# Fitting a minibinder to a DUF1376 surface

A binder at this site must cover oily side chains, satisfy exposed backbone groups and accommodate nearby charges, all with one small fold. The target is a DUF1376 domain-containing protein from Roseobacteraceae, and the sequence shown may be a single domain of it. The starting binder has 64 residues and meets the target's helices and loops with a helix, several strands and their connecting loops.

Target sequence: MMQATQAPERRSQIRPIDTDGLDDYPAELSDPKLTTDHFTAFWHDRWLNSELFLTAPLDVQAAALNLFFVARKQTPVGSLPDNDMMLAKLLRIELAAWSELRSRSISPLHNWRPYHHEGRIVLGHPVVIEVALDALHRREKREAAQSEKAVAERRRRLSASLAEMNCSDAVCKDGALIAWLDEWLCENHHGQRRMPGLKLSIENGLNAAAREGRLNSARK

Starting binder: MVEVRIEKSEDGKSYLVEVESDSMMEAGKALLKVLRILYEISDPYEVEIFIRLLDPDYTLFFRR

Predicted complex (target, then binder):
């Protein structure tokens, strides 16, 4: 017989996922940098063969499509809040109109199901999650495929840009800092590395480096 | 008000679809009409579609 003591946490076999059967939301999709205004791939075969396309009224289909794209801007990426008032606000409709859509025999939330994410419940959709993971993996593959020579030249130009901004020689010649800042710019600067937009991004990157202790102007 | 922009990619193998609206439901309905047209003029197995929905109020609401 399992004895309950005064400290339930040490006896607890109950984890949220084990007790209610919910999966964990993919942890890779928690990065806020994945939420962007970039174009999202639309997979024809998944849509054309879906029950929503084949059977739902057009207003249900329209709401469902909106939720697919709205979810790409959420944190975690691809999720929706498990909250009808929030969902109505995301669609820019009255709560009563949302409630009516949700009550349909096939609703805009068709194939959405609950997941655990950092101590709360979010809604996830298998196709939306797959698209988001594919976008993340494509980004990672592009970054990994950069040639060593192209990276070295880009970093040399970054050092020259720092010198033009009157950064100290200690900063401009710090290879580890330059490598870190180059990677930071790859993730955070949009478009070509051209002045004057590049200057703002470099300033933001140097501030981030300082917060992480990567600026060592008083090198020991 | 709904604006729709459709472009072929430079390699000719993708459509880039951008929908701008102050009404998310009208944006969704417009997207459905665009998809119907694209399915009639192209083979969905040979052409990719990339979509971006633009809503100024939506963008402000979801930025954190």
């Amino acid at each position: 017989m399992m004895q309950a003591t005064q400290a339930p946490e040490r006896r607890s076999q109950i984890r949220p996922i084990d007790t209610d059967g919910l999966d964990d939301y993919p942890a890779e999709l928690s990065d806020p940098k994945l939420t962007t205004d970039h174009f999202t791939a639309f997979w024809h075969d998944r849509w054309l063969n879906s029950e929503l396309f084949l059977t739902a009224p057009l207003d249900v289909q329209a709401a469902a499509l909106n939720l697919f794209f709205v979810a790409r801007k959420q944190t975690p990426v691809g999720s929706l809040p498990d909250n009808d008032m929030m969902l109505a606000k995301l669609l820019r409709i009255e709560l009563a109109a949302w409630s009516e859509l949700r009550s349909r025999s096939i609703s805009p939330l068709h194939n959405w199901r609950p997941y655990h994410h950092e101590g709360r419940i979010v809604l996830g959709h298998p196709v939306v999650i797959e698209v988001a993971l594919d976008a993340l993996h494509r980004r990672e593959k592009r970054e990994a495929a950069q040639s060593e020579k192209a990276v070295a030249e880009r970093r040399r130009r970054l050092s020259a840009s720092l010198a033009e901004m009157n950064c100290s020689d200690a900063v401009c010649k710090d290879g580890a800092l330059i490598a870190w800042l180059d990677e930071w710019l790859c993730e955070n600067h949009h478009g070509q590395r051209r002045m004057p937009g590049l200057k703002l991004s470099i300033e933001n990157g140097l501030n981030a480096a300082a917060r992480e202790g990567r600026l060592n102007s008083a090198r020991k | 008000m709904v604006e729709v922009r459709i472009e072929k990619s430079e390699d000719g193998k993708s459509y880039l679809v951008e929908v701008e609206s102050d009404s998310m439901m009208e944006a969704g309905k417009a997207l459905l009409k665009v998809l119907r047209i694209l399915y009639e003029i192209s083979d969905p197995y040979e052409v990719e579609i990339f979509i971006r929905l633009l809503d100024p109020d939506y963008t402000l609401f979801f930025r954190r």

All structures and binding changes here are computed predictions, unconfirmed by experiment. Every swap is made in the binder and judged against the best design so far.

## 1. L32F

L32F, in the binder's helix, is predicted to leave binding about the same. Leucine lies against target W47, L58, Q61, A62 and L65. Phenylalanine keeps L58 and Q61 and reaches target F53, but gives up the others. The ring seems to trade one nonpolar fit for another, and leucine stays.

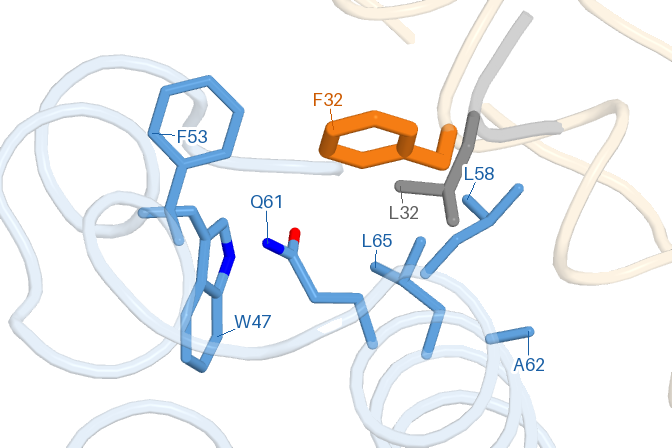
L32F is shown with the old side chain in gray, the new one in orange, and target W47, F53, L58, Q61, A62 and L65 in blue. In every panel, a dashed line is a polar contact in that particular model; the text goes by what most predictions agree on, which may be fewer bonds.

## 2. L35F

For L35F, a turn along the helix, the predicted effect is neutral. Both side chains rest on target F42. The ring also reaches target L65, while binder L31 loses its contact there, so the extra bulk may only redistribute packing. The swap is not kept.

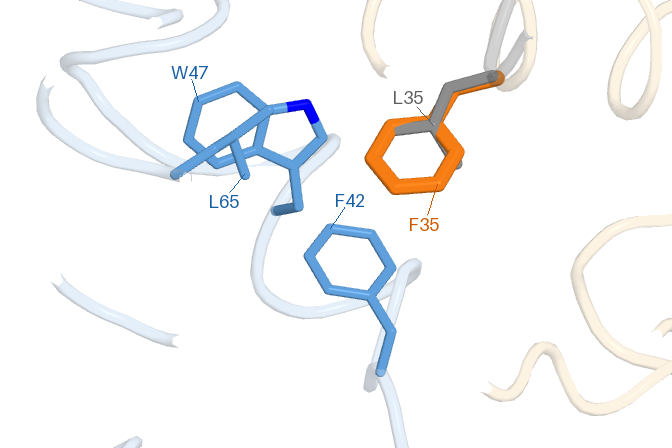
L35F appears beside target F42, W47 and L65.

## 3. D55E

D55E lengthens an acidic loop side chain, with no appreciable change in predicted binding. Aspartate forms a salt bridge with target R92, whereas glutamate finds no lasting partner. The binder shifts, bringing its P56 against R92 and its F61 away from target L90. The new packing may offset the losses. Aspartate stays.

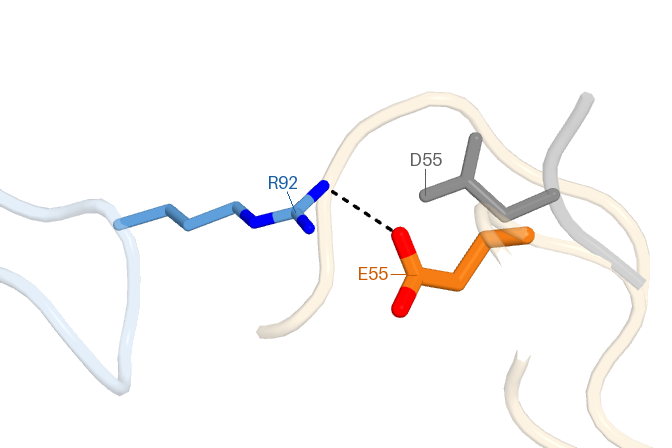
D55E is shown near target R92, with the old binder overlaid on the new pose.

## 4. K29V

K29V, in the helix, is predicted to make little difference to binding. Lysine only grazes target A62, and valine brushes target L58 and A62. A nonpolar side chain probably earns little when so little of it meets the target, and lysine is retained.

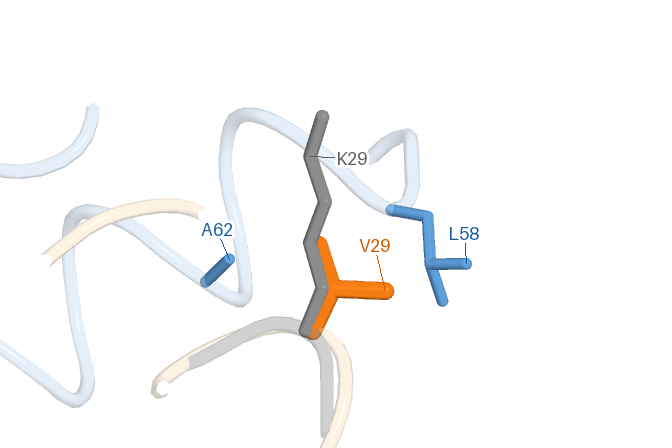
K29V is shown with target L58 and A62, the old binder superimposed on the new pose.

## 5. M25Y

M25Y, near the start of the helix, is predicted to weaken binding. Methionine fits against target D59 and A63. The tyrosine variant cannot be placed reliably, so its contacts are unknown. A rigid ring may be hard to fit where a flexible chain lay. The swap is dropped.

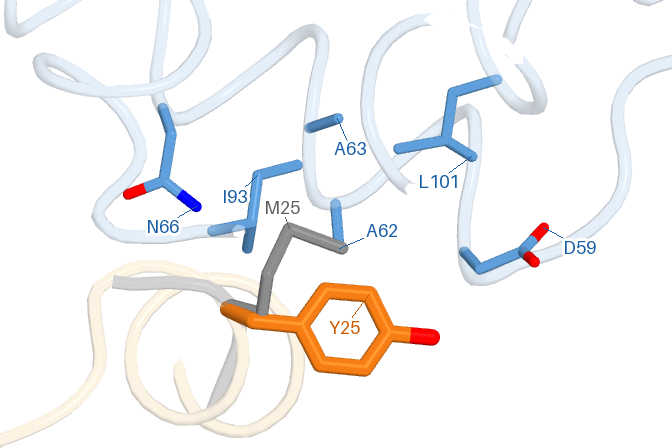
The M25Y variant is overlaid on the earlier pose beside target D59, A62, A63, N66, I93 and L101.

## 6. M24Q

With M24Q, at the adjacent helix position, predicted binding is essentially unchanged. Glutamine preserves methionine's packing against target N66, L91 and R92 and the backbone hydrogen bond to N66. It adds another hydrogen bond to N66, while binder F61 leaves target L90. The new bond may merely repay the cost of taking an amide out of water. The starting binder remains the best design so far.

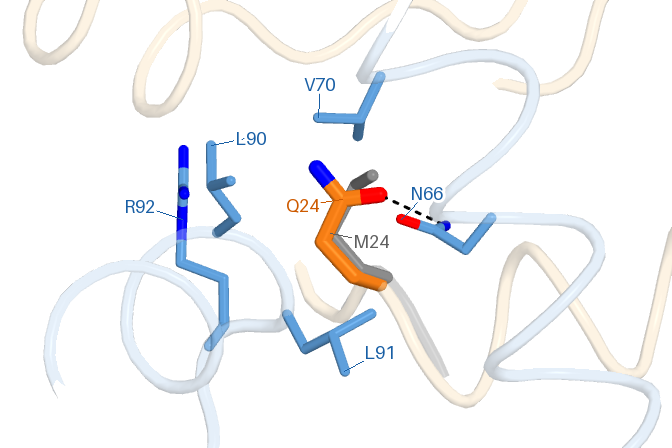
M24Q appears among target N66, V70, L90, L91 and R92.

## 7. P56E

P56E, in the loop before the fourth strand, is predicted to strengthen binding greatly. Proline has no lasting target contact, while glutamate forms a salt bridge with target R92. As the binder shifts, its K29 meets target D59. Binder L16 leaves target F39, and target F42 loses both its packing with binder L35 and its backbone hydrogen bond with binder I49.

Pairing a carboxylate with the positive arginine is a plausible source of the gain, although removing proline may also let the loop settle differently. The swap is carried forward.

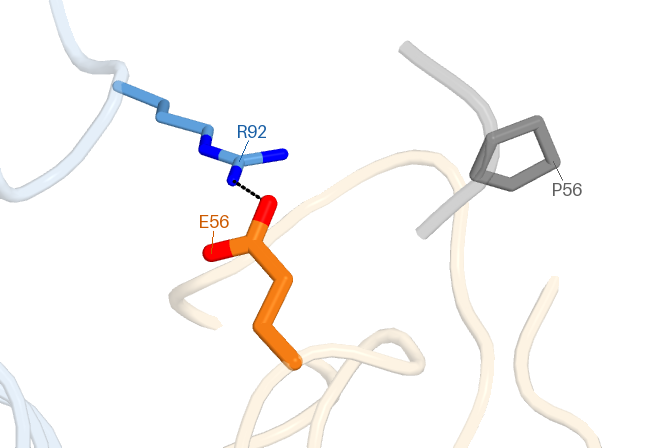
P56E is shown with target R92, the old binder overlaid on the new pose.

## 8. G28A

G28A adds a methyl group to the helix, and the predicted effect is large and positive. Glycine only skims target A62 and N66, whereas alanine sits against A62. In the adjusted pose, binder M24 reaches target V70, binder M25 reaches A62, and binder I49 regains its backbone bond to target F42. Binder L31 withdraws from target L65 and F69.

The methyl probably fills a small gap, and alanine also favors a helix more than glycine does. The best design so far now carries P56E and G28A.

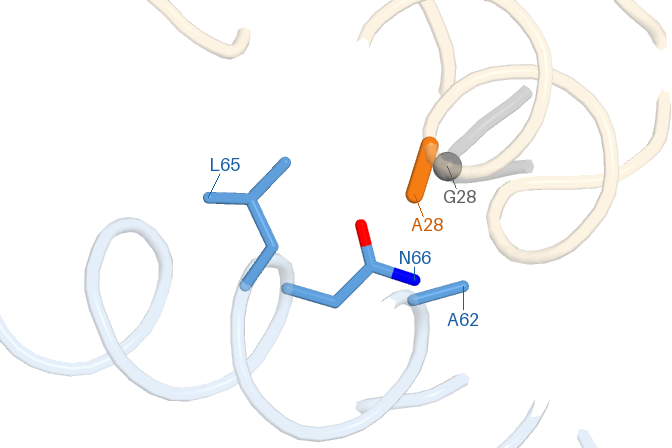
G28A appears beside target A62, L65 and N66.

## 9. Y58F

Y58F removes a hydroxyl from the fourth strand and is predicted to weaken binding. In the best design so far, tyrosine hydrogen-bonds to target N66 and leans on target F69. Phenylalanine keeps F69 and touches target T40, but cannot make that bond.

The binder also moves. Among other changes, its T59 gains a backbone bond to T40 while its I49 loses the one to target F42. The hydroxyl may help hold the binder in position, and tyrosine stays.

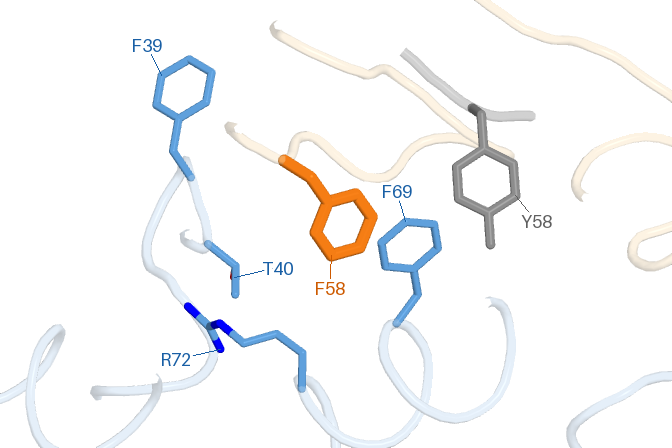
Y58F is shown with target F39, T40, F69 and R72, the old binder superimposed on the new pose.

## 10. D55E

D55E, now made alongside P56E and G28A, has a negative predicted effect. Glutamate again loses aspartate's salt bridge to target R92. This time the accompanying shift also separates binder M24 from target V70 and binder I49 from target F42. A swap tolerated in the starting binder can apparently become costly once its surroundings change. Aspartate is retained.

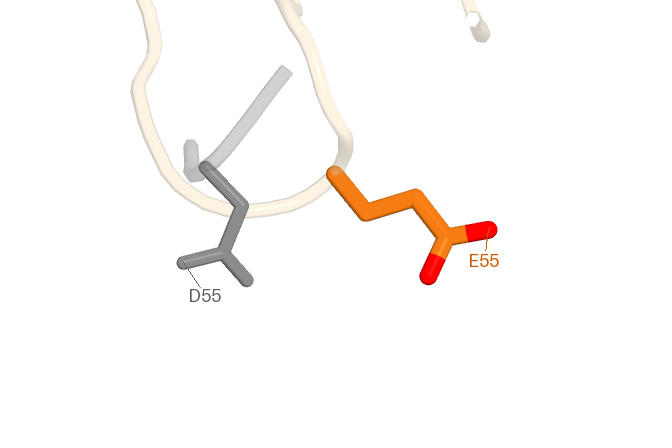
D55E is shown with the old binder overlaid on the new pose and no target residue near enough to draw.

## 11. T59V

T59V, on the fourth strand, is predicted to weaken binding. Threonine and valine both lie against target F39, and the only other change is a new contact between binder L31 and target L65. These contacts do not explain the result. Threonine stays.

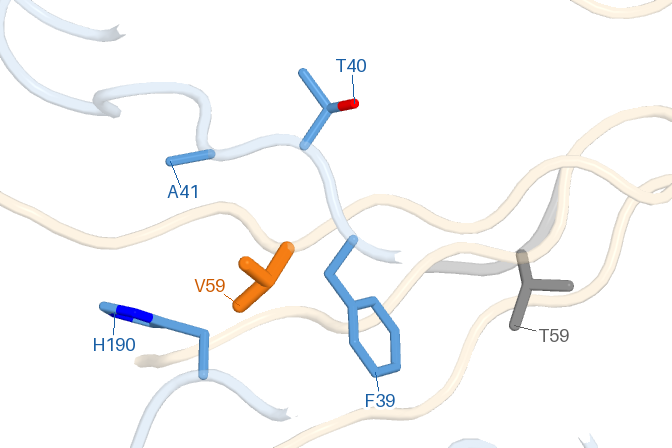
T59V is shown with target F39, T40, A41 and H190, the old binder overlaid on the new pose.

## 12. D57E

For D57E, on the same strand, the predicted effect is negative. Neither acid holds a target contact, yet the binder moves. Its M24, P44 and I49 lose interactions with target V70, L48 and F42, respectively, while its L31 and T59 gain others. The cause is unclear and may lie in the strand's own conformation. The swap is dropped.

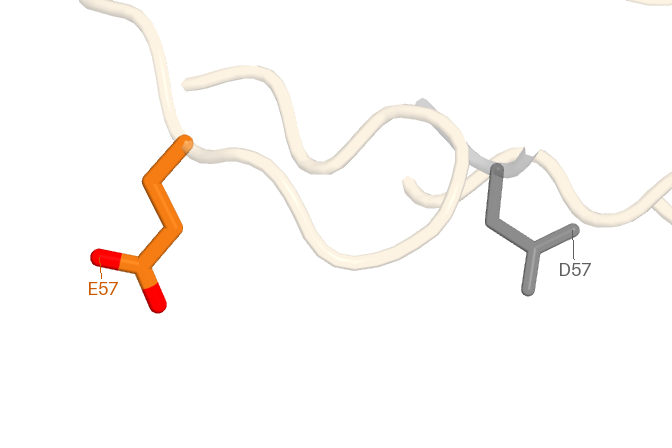
D57E is shown with the old binder superimposed on the new pose and no target residue within drawing range.

## 13. F61P

F61P, farther along that strand, is predicted to weaken binding sharply. Phenylalanine only brushes target F39, while proline lies against target F42 in a rearranged interface. Binder T59 and L60 also engage F42, and binder E56 gains a salt bridge to target K73, but contacts with target V70, H44 and L48 are lost.

Proline lacks a backbone NH and fits poorly within strands, so the new contacts may reflect a distorted binder. Phenylalanine stays.

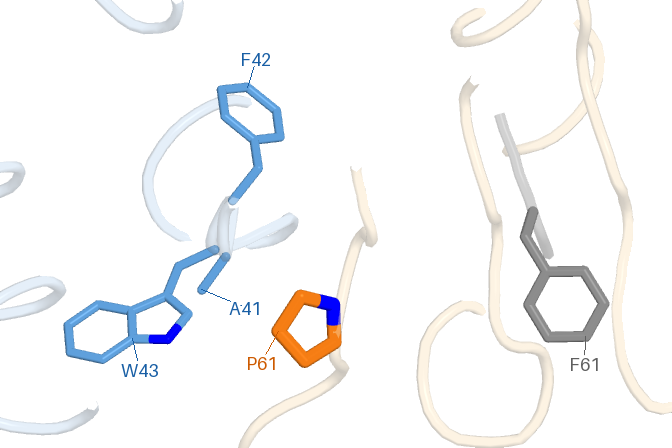
F61P is shown with target A41, F42 and W43, the old binder overlaid on the new pose.

## 14. R63P

R63P, near the end of the fourth strand, has a negative predicted effect. Arginine has no regular target partner, and proline just grazes target H44. The shifted binder gains a hydrogen bond from its R36 to target Q61, but its I49 leaves target F42 and its M24 leaves target V70. Proline may again disturb the strand, and the swap is not kept.

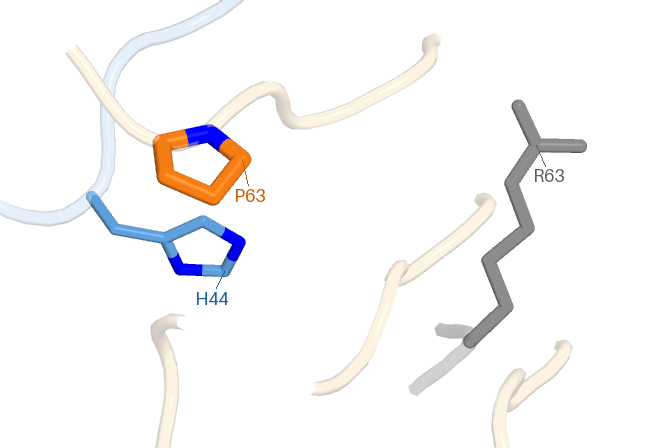
R63P is shown near target H44, with the old binder superimposed on the new pose.

## 15. D43N

D43N removes a charge from the loop after the helix and is predicted to weaken binding. Neither side chain engages the target steadily. Binder L31 returns to target L65 and F69, while packing with target V70 and L48 and the backbone bond to target F42 are lost. No direct contact explains the shift, though aspartate may help shape the loop. It is retained.

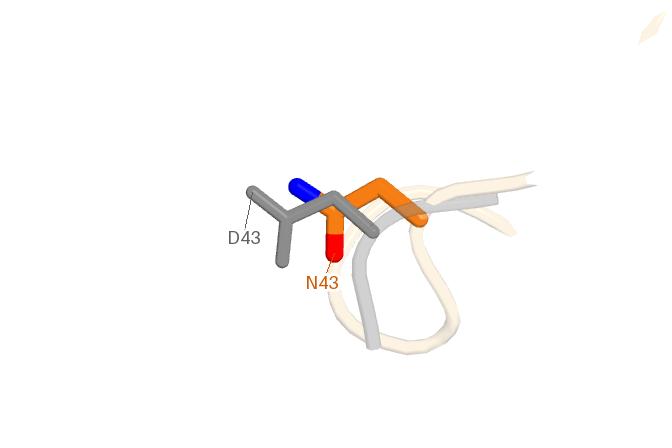
D43N is shown with no target residue close enough to draw.

## 16. L35D

L35D places an acid in the helix, and the predicted effect is large and negative. Leucine rests on target F42, whereas aspartate touches and hydrogen-bonds to target H44. The binder's fourth strand picks up contacts, but its M24, P44 and Y45 lose packing with target V70, L48 and D45, respectively.

Since phenylalanine is tolerated here in the starting binder, the likely problem is a charge on a face that otherwise buries nonpolar surface. Leucine stays.

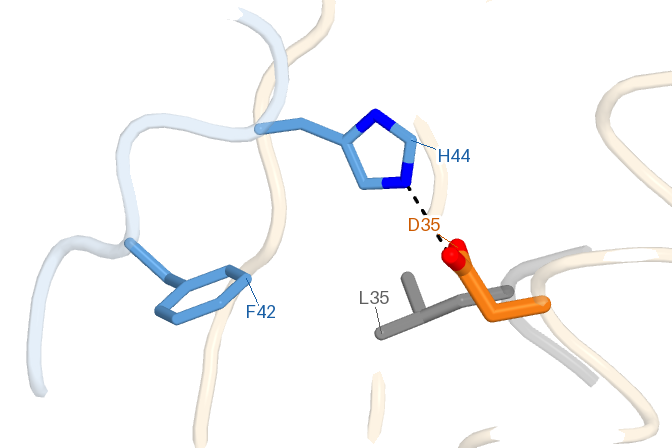
L35D appears beside target F42 and H44.

## What this target wants from a binder

The best design overall carries P56E and G28A and is predicted, with a confidently modelled interface, to bind far more strongly than the starting binder.

Final binder: MVEVRIEKSEDGKSYLVEVESDSMMEAAKALLKVLRILYEISDPYEVEIFIRLLDEDYTLFFRR

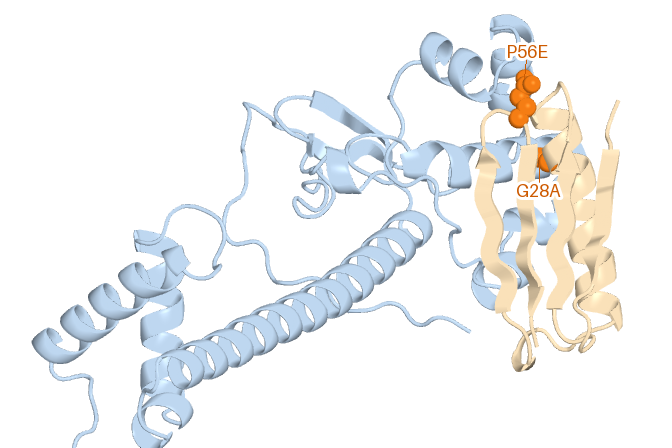
The final complex shows the target in pale blue and the binder in pale orange, with the side chains from G28A and P56E as orange spheres.

The predictions favor a largely nonpolar helix face with closely fitted side chains. Binder A28 sits against target A62, flanked by flexible M25 and hydrophobic L32, while binder position 35 needs a nonpolar group against target F42. Phenylalanine brings no gain at binder 32 or 35, and position 24 accepts methionine or glutamine, at least in the starting binder.

The favored polar groups are precisely placed. Binder D55 and E56 pair with target R92, with the shorter acid preferred at 55, and the hydroxyl of binder Y58 bonds to target N66. Binder I49 and I51 make backbone hydrogen bonds with target F42 and T40, although no trial tests their side chains.

The predictions argue against an acid at binder 35, tyrosine at 25 and proline at 61 or 63. They also favor keeping binder D43, D57 and T59, where even conservative swaps cost predicted binding. A new contact is worth having only when weighed against what the rest of the interface gives up.